# An antibody Fv against a tyrosine recombinase, edit by edit

A glutamate on a helix of the target sits in a cluster of antibody side chains, which reach both its acidic tip and its backbone. It belongs to a tyrosine-type recombinase/integrase from Enterobacterales, and the sequence used here may be just one domain of that protein. The binder is an antibody Fv, a pair of heavy and light variable domains. Every structure and every shift in binding below is computed, and none is confirmed by measurement.

The target sequence: HFLNDLAGYTGSIITKTATQIIMLTGVRTQELRFARWEDINLEKKLWEIPAEVMKMKRPHIVPLSEQVITLFKQLEPISKHYPLVFIGRNDPRKPISKESINQVIELIGYKGRLTGHGFRHTMS

The starting Fv: VH: QVQLVQSGAEVKKPGSSVKVSCKASGYTFYEKYISWVRQAPGQGLEWIGGIKQMTENTNYNAKFQGRVTITVDKSTTTAYMELSSLRSEDTAVYFCARDEKIELPLYMDVWGQGTTVTVSS VL: DIQMTQSPSSLSASVGDRVTITCKASQSIYTSLAWYQQKPGKAPKFLIYAADNLASGVPDRFSGSGSGTDFTLTISSLQPEDFATYFCQQVLMRPPTFGQGTKLEIK

In silico complex, binder last:
């Protein structure tokens, strides 16, 4: 239900796609925001999250579903030529803001309540 | 103490291939990106492509039209660049360089000594 | 691709001179610019990053400035070891592209 409501969102494609990926993978917002193309291997279906602040002092490997791979491929023409996947609106050297992702999640949650769809309180 | 040591000079005929090696030492292997850059005689520098050592993800300059393959051998900490269908304009010195990626991506802070490739009939 | 244009292509100077080399990007690169020094027969040496930060071990007579499309490298008092070719490089996006070089020669 949430992913269907997100499909109707008309804002930034980068922010929309980022939100879809975080919901499908369960990674932390900070891990998602600072994703780099060099750490995503769509052929091997792996995302290697480097130890920016890693509890185990080594990379975390996230296997990628076909849905997530399709979402990353959607962003290739937009940001593959930059280091970051989820480039900021005004400065491609910076990622999209945490607030932008949170706003999309809240907007979709409000829309779901208005259409009578139930959202659980523990939406990530 | 960080070093990139490249293989020796090569003389090749048009239409053949060349494979240049770049052995890395003195740093943590899997967290770094290796770029390849060439310099034709009397000319500037041209980025060919690169590879992240751990993921083996590659990026190539579209100019090389699928003629380049960059690989890594993790067991020997050696990167390779293979350029096929050689032409006379491929005559150049080929460098490998470490790309500092954590906070300063795409910068090249350590360079190999260069490998001269001469393409002539 | 972002084109990088240096000027002058060559310049002659004496030891002790103040030297300025310029680099222009075909579109804004913010401050995503590096400078490299290259002596004949040698690999390039990393000199300046992020437009105005000296790389480790680089003497403070070197400085960089600029943002957007226009950048400069300055050597405040030229030393004999500074005669070399200098390249700028944009690092905003792939392919990272270099200027054509500025050859600095002894007068």
């Amino acid at each position: 239900h949430f992913l269907n409501d997100l499909a109707g969102y008309t804002g930034s494609i980068i922010t929309k796609t980022a939100t879809q990926i975080i919901m499908l993978t369960g990674v932390r917002t900070q891990e998602l925001r600072f994703a780099r193309w060099e750490d995503i291997n769509l052929e091997k279906k792996l995302w290697e999250i480097p130890a920016e602040v890693m509890k185990m002092k080594r990379p975390h490997i996230v296997p990628l579903s076909e849905q997530v791979i399709t979402l990353f491929k959607q962003l290739e023409p937009i940001s593959k030529h930059y280091p970051l996947v989820f480039i900021g609106r005004n400065d491609p050297r910076k990622p999209i803001s945490k607030e932008s992702i949170n706003q999309v999640i809240e907007l979709i949650g409000y829309k779901g309540r208005l259409t009578g769809h139930g959202f659980r309180h523990t939406m990530s | 103490q960080v070093q990139l040591v490249q293989s020796g000079a090569e003389v090749k005929k048009p239409g053949s291939s060349v494979k240049v090696s770049c052995k890395a030492s003195g740093y943590t292997f899997y967290e770094k990106y290796i770029s390849w850059v060439r310099q034709a005689p009397g000319q500037g520098l041209e980025w060919i492509g690169g590879i992240k050592q751990m993921t083996e993800n590659t990026n190539y300059n579209a100019k090389f039209q699928g003629r380049v393959t960059i690989t890594v051998d993790k067991s020997t900490t050696t990167a390779y660049m293979e350029l096929s269908s050689l032409r006379s304009e491929d005559t150049a010195v080929y460098f490998c360089a470490r790309d500092e990626k954590i906070e300063l991506p795409l910068y090249m802070d350590v360079w190999g000594q260069g490998t001269t490739v001469t393409v002539s009939s | 691709d972002i084109q990088m244009t240096q000027s002058p292509s060559s310049l002659s100077a004496s030891v002790g001179d103040r030297v300025t080399i310029t680099c222009k990007a075909s579109q804004s690169i913010y401050t995503s610019l590096a400078w490299y020094q290259q002596k004949p027969g040698k690999a390039p040496k990393f000199l300046i990053y992020a437009a105005d930060n000296l790389a480790s071990g680089v003497p403070d007579r070197f400085s960089g400035s600029g943002s957007g499309t226009d950048f400069t490298l300055t050597i405040s008092s030229l030393q004999p070891e500074d005669f070399a070719t200098y390249f700028c490089q944009q690092v905003l996006m792939r392919p990272p592209t270099f200027g054509q070089g500025t050859k600095l020669e002894i007068k």

Numbering runs sequentially along each chain, without an antibody scheme. Binder residues are marked heavy or light, and all others belong to the target.

That glutamate is E38. In the starting model, heavy CDR2 covers it and its neighbours from W37 to N41, along with E48. The light chain meets a second patch around H81, Y82 and R93, while heavy CDR3 rests against P83. Each trial edits the baseline, meaning the best design so far, and is compared with it.

1. How do heavy K52G and light Y30I together alter the way the Fv recognises the target? Predicted recognition worsens. Heavy K52 lies against E38 and forms salt bridges with E38 and D39, whereas glycine makes no lasting contact. Heavy Y30 also leaves P59, and heavy T55 loses its backbone hydrogen bond to N41. Light I30 still touches P92 and R93, as the tyrosine does. Removing a polar side chain from the acidic patch seems the likelier cause, though the edits are not tested separately. Neither is kept.

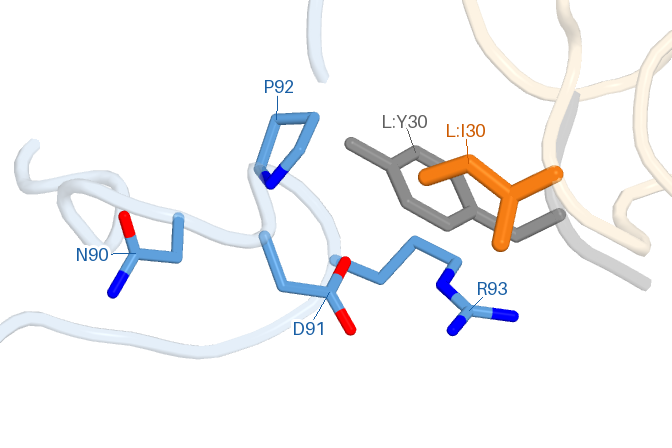
Light Y30I beside N90, D91, P92 and R93, with the old side chain in gray, the new one in orange and target residues in blue. Only one of the repeated predictions is pictured each time, with dashes for its possible hydrogen bonds; the discussion ignores those that don't recur across predictions.

2. Were the Fv to carry heavy T55I and heavy P105D, how would it fare against the baseline? Likely better, according to the prediction. Isoleucine at heavy 55 gives up the threonine's hydrogen bond to the E38 backbone, but extends its packing beyond D39 and E48 to I40, N41 and L46. Heavy D105 only grazes P83, where the proline sits snugly. Nearby, heavy K52 shifts a salt bridge from E38 to E48, heavy K101 comes up against the similarly charged R36, and heavy Y30 loses P59. Covering the hydrophobic I40 and L46 is a plausible benefit, but neither edit can take the credit alone. Both enter the baseline.

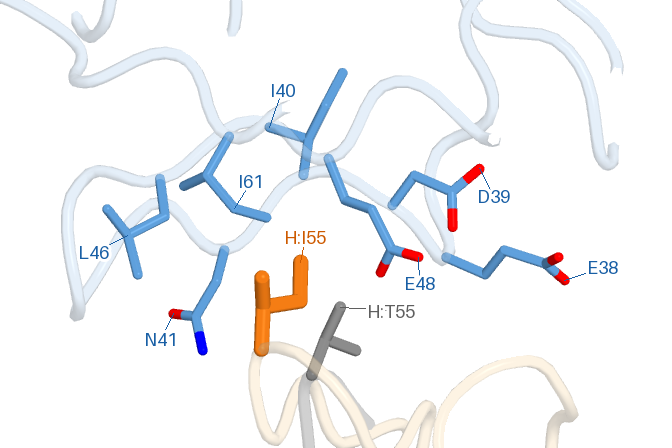
Heavy T55I among target residues including D39, I40, N41, L46 and E48.

3. Does heavy E56R leave affinity intact? No, predicted affinity drops. Heavy E56 forms a salt bridge with K44 and a backbone hydrogen bond to N41, while arginine hardly reaches either. Heavy I55 also stops packing against N41, although heavy K52 regains its salt bridge to E38. A positive side chain facing a lysine probably brings repulsion. The glutamate stays.

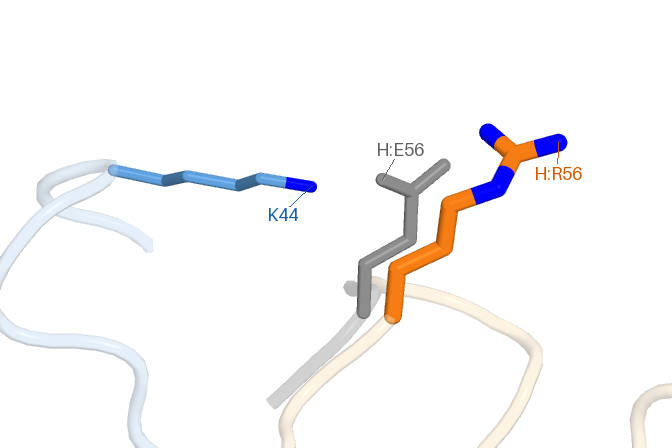
Heavy E56R next to target K44.

4. A basic question: what does heavy Q53P do to affinity? It is predicted to raise it. Neither glutamine nor proline holds a steady contact with the target, so direct contacts don't explain the result. The one change is that heavy Y30 settles back onto P59. Proline restricts the backbone, and it may hold heavy CDR2 in a shape that suits the site. The edit joins the baseline.

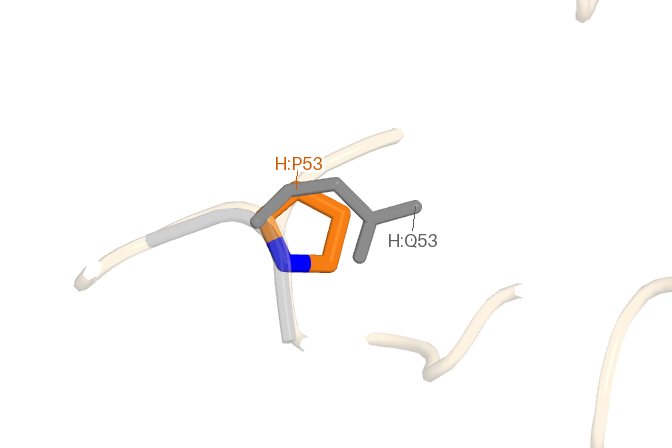
Heavy Q53P, with no target residue near enough to be drawn.

5. How does heavy E56Y alter recognition of the target? Predicted recognition is essentially unchanged. The salt bridge to K44 disappears, and the tyrosine leans against that lysine instead. Either the new packing makes up for the lost charge pair, or the pair is worth little, as is common on protein surfaces. The baseline stands.

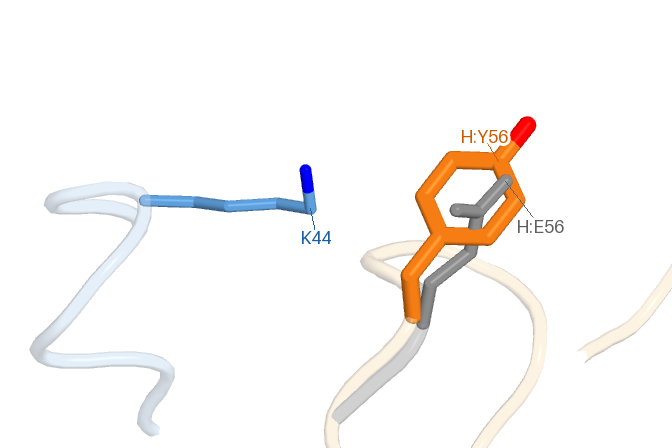
Heavy E56Y alongside target K44.

6. Were the Fv to carry heavy N57M, how would it compare with the baseline? It is predicted to be about on par. Heavy N57 hydrogen bonds to the backbone of W37, E38 and I40. Methionine cannot reproduce those bonds, but it fits against E38, I40 and N41. Burying a polar group means stripping water from it, which may be why plain packing can match a tidy hydrogen bond network. The asparagine remains.

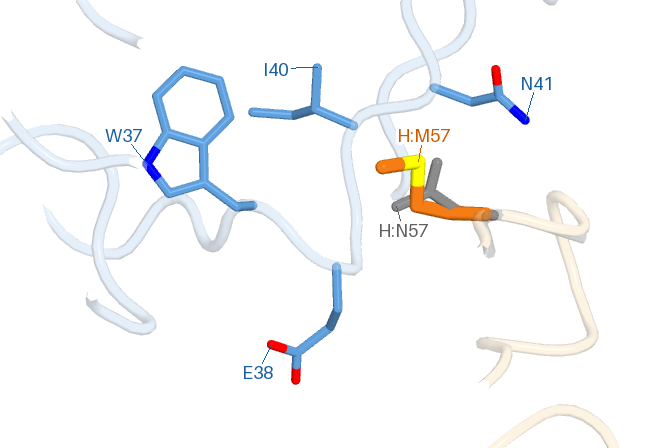
Heavy N57M with target W37, E38, I40 and N41.

7. Do heavy I55V and light M93R leave affinity intact? Yes, computed affinity holds. The shorter valine loses I40 but retains D39, N41, L46 and E48. Light R93 lies along H81 and Y82, as methionine does, and adds a hydrogen bond to Y82. The neighbours adjust: heavy M54 reaches I61, heavy E56 makes a backbone hydrogen bond to N41, and heavy N57 trades its bonds to the E38 and I40 backbone for packing against I40. These gains and losses may cancel, or each may be small. Neither edit is carried forward.

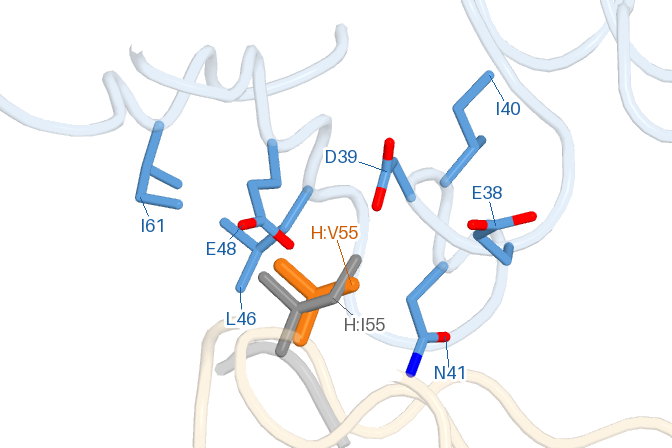
Heavy I55V among target residues including D39, I40, N41, L46 and E48.

8. What does light M93T do to affinity? In the prediction, it leaves it alone. Threonine is shorter and more polar than methionine, yet it touches the same H81 and Y82. A long hydrophobic side chain seems unnecessary for meeting these rings. The baseline keeps methionine.

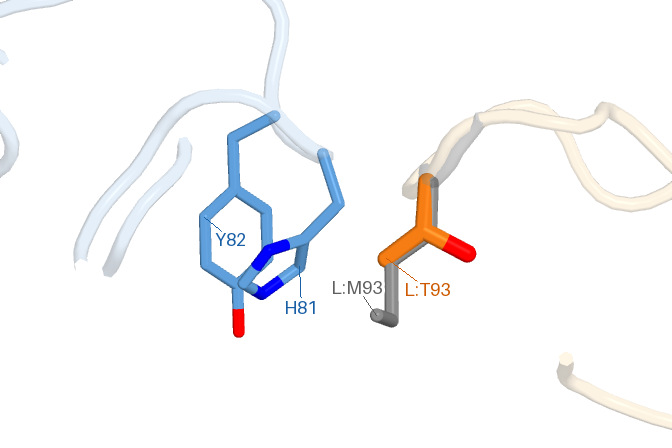
Light M93T beside target H81 and Y82.

9. How does heavy E56D alter the way the Fv recognises the target? Modelled recognition stays about the same. Aspartate is one carbon shorter than glutamate but still forms the salt bridge with K44. The lysine's flexible side chain can presumably absorb the difference in reach. The edit is not adopted.

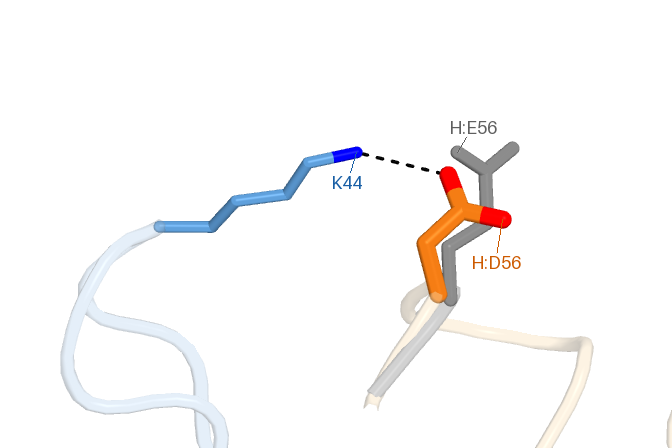
Heavy E56D next to target K44.

10. With light M93R alone, how would the Fv fare against the baseline? The prediction puts the two roughly level. Arginine preserves the packing against H81 and Y82 and here hydrogen bonds to both. Those bonds may simply replace ones the same groups would make with water. Methionine, threonine and arginine all serve about equally, and the baseline is unchanged.

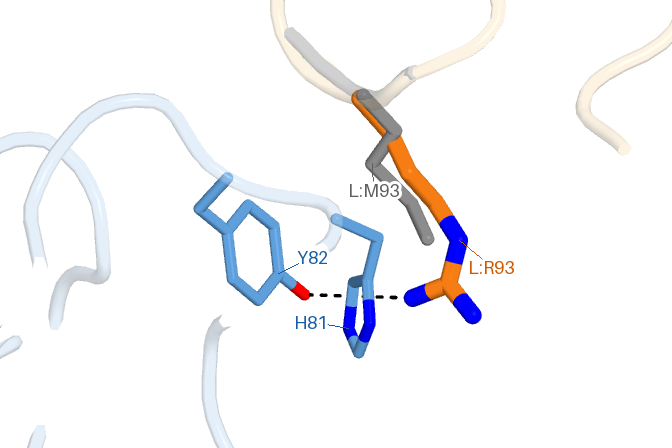
Light M93R with target H81 and Y82.

11. Do heavy M54N and heavy L104F leave affinity intact? Yes, predicted affinity is about the same. Heavy M54 touches E48 and P59, while asparagine lets go of P59 and adds a hydrogen bond to E48. Heavy F104 keeps the leucine's contact with F34 and its backbone hydrogen bond to R36, and also spreads across L84, R93, K94 and P95. The wider footprint brings no net gain in this pairing, though one edit could be masking the other. Both are set aside.

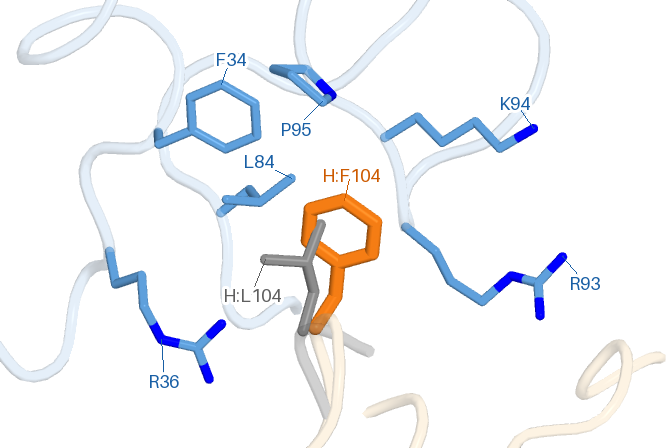
Heavy L104F with target F34, R36, L84, R93, K94 and P95.

12. What does heavy Y33W do to affinity for the target? It is predicted to reduce it. Tryptophan rests against E38 just as tyrosine does, so the differences lie elsewhere. Heavy I55 loses D39 and I40, and heavy L104 moves from F34 to L84. The bulkier ring may nudge the neighbouring loops out of place. The tyrosine stays.

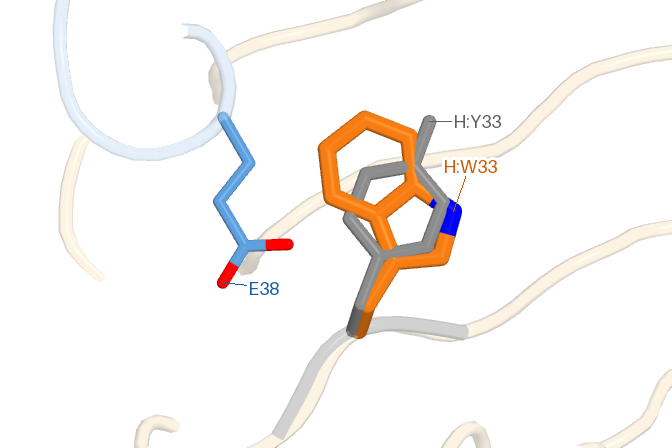
Heavy Y33W beside target E38.

13. How does heavy E56Q alter recognition? Computed recognition is much the same. Glutamine gives up the salt bridge and only brushes N41 and K44. With glutamate, aspartate, tyrosine and glutamine all comparable, the bridge looks dispensable. The penalty for arginine therefore more likely comes from introducing a positive charge than from removing a negative one. The baseline keeps heavy E56.

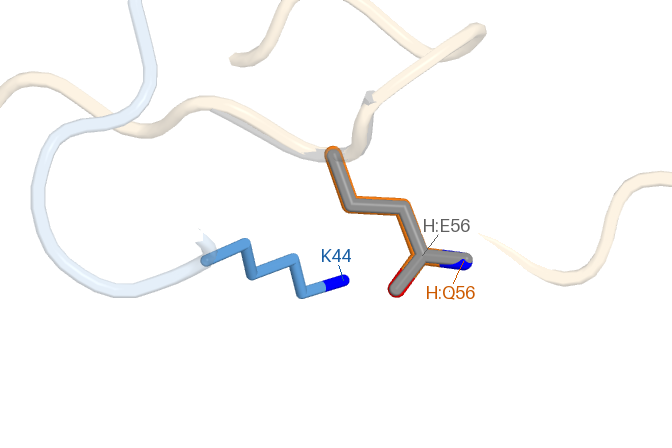
Heavy E56Q near target K44.

14. Were the Fv to carry heavy D105Q, how would it fare relative to the baseline? It is expected to do better. Heavy D105 makes only glancing contact with P83 and R93 and, despite its charge, forms no salt bridge with the arginine. The longer, neutral glutamine packs against R93. Extra reach may be what helps, along with removing an unpaired charge from the interface. This becomes the baseline.

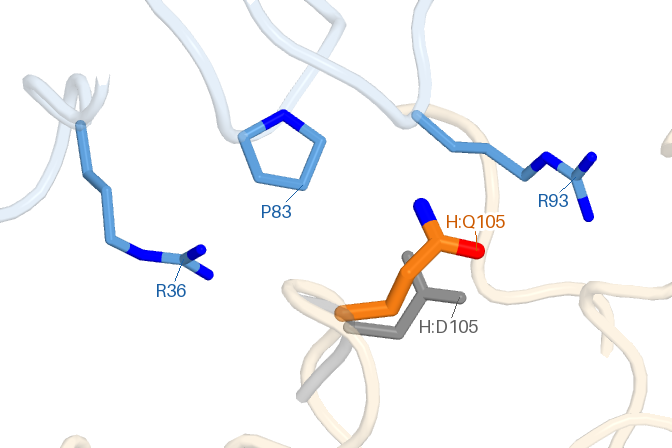
Heavy D105Q with target R36, P83 and R93.

15. Does heavy K52N leave affinity intact? Yes, predicted affinity is preserved. The lysine's salt bridges to D39 and E48 become hydrogen bonds, and asparagine also bonds to the E38 backbone. Heavy Y33 gains hydrogen bonds to R36 and D39, while heavy N57 releases E38 and packs against I40. A neutral polar side chain can apparently satisfy this acidic patch, something the glycine of trial 1 cannot offer. The lysine is retained.

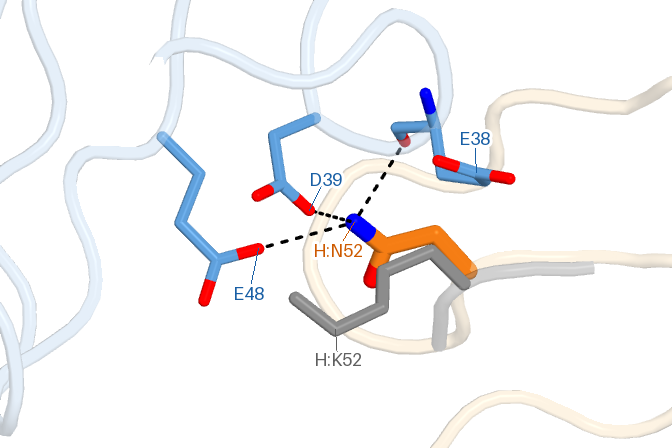
Heavy K52N among target E38, D39 and E48.

The best design overall is the one from trial 14. It differs from the start by heavy Q53P, heavy T55I and heavy P105Q, the last reached by way of aspartate. It is predicted to bind far better than the starting Fv, and its interface is modelled with confidence.

The final Fv: VH: QVQLVQSGAEVKKPGSSVKVSCKASGYTFYEKYISWVRQAPGQGLEWIGGIKPMIENTNYNAKFQGRVTITVDKSTTTAYMELSSLRSEDTAVYFCARDEKIELQLYMDVWGQGTTVTVSS VL: DIQMTQSPSSLSASVGDRVTITCKASQSIYTSLAWYQQKPGKAPKFLIYAADNLASGVPDRFSGSGSGTDFTLTISSLQPEDFATYFCQQVLMRPPTFGQGTKLEIK

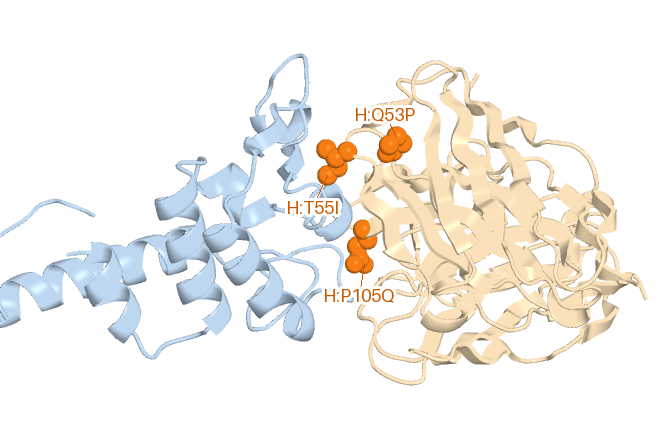
The whole final complex, with the target in pale blue, the binder in pale orange and side chains that differ from the start as orange spheres.

So what does this target want? Around E38, D39 and E48, the predictions favour a hydrogen bond donor at heavy 52, either lysine or asparagine. The better designs place a branched hydrophobic residue at heavy 55, against N41 and L46, although that change is never tested alone. Proline is favoured at heavy 53, probably for loop shape. In heavy CDR3, a hydrophobic residue at heavy 104 covers F34, and glutamine is preferred to aspartate at heavy 105, beside R93.

The light chain holds the other patch in the models, with light Y30, light T31 and light L92 gathered around R93, and light R94 bonding to the backbone of K80 and H81 while pairing with E38. Light 93 accepts varied side chains, and heavy 57 takes methionine as readily as asparagine. The predictions argue against tryptophan at heavy 33 and, less certainly, against stripping the side chain from heavy 52. At heavy 56, facing K44, they favour an acidic or neutral residue over a positive one.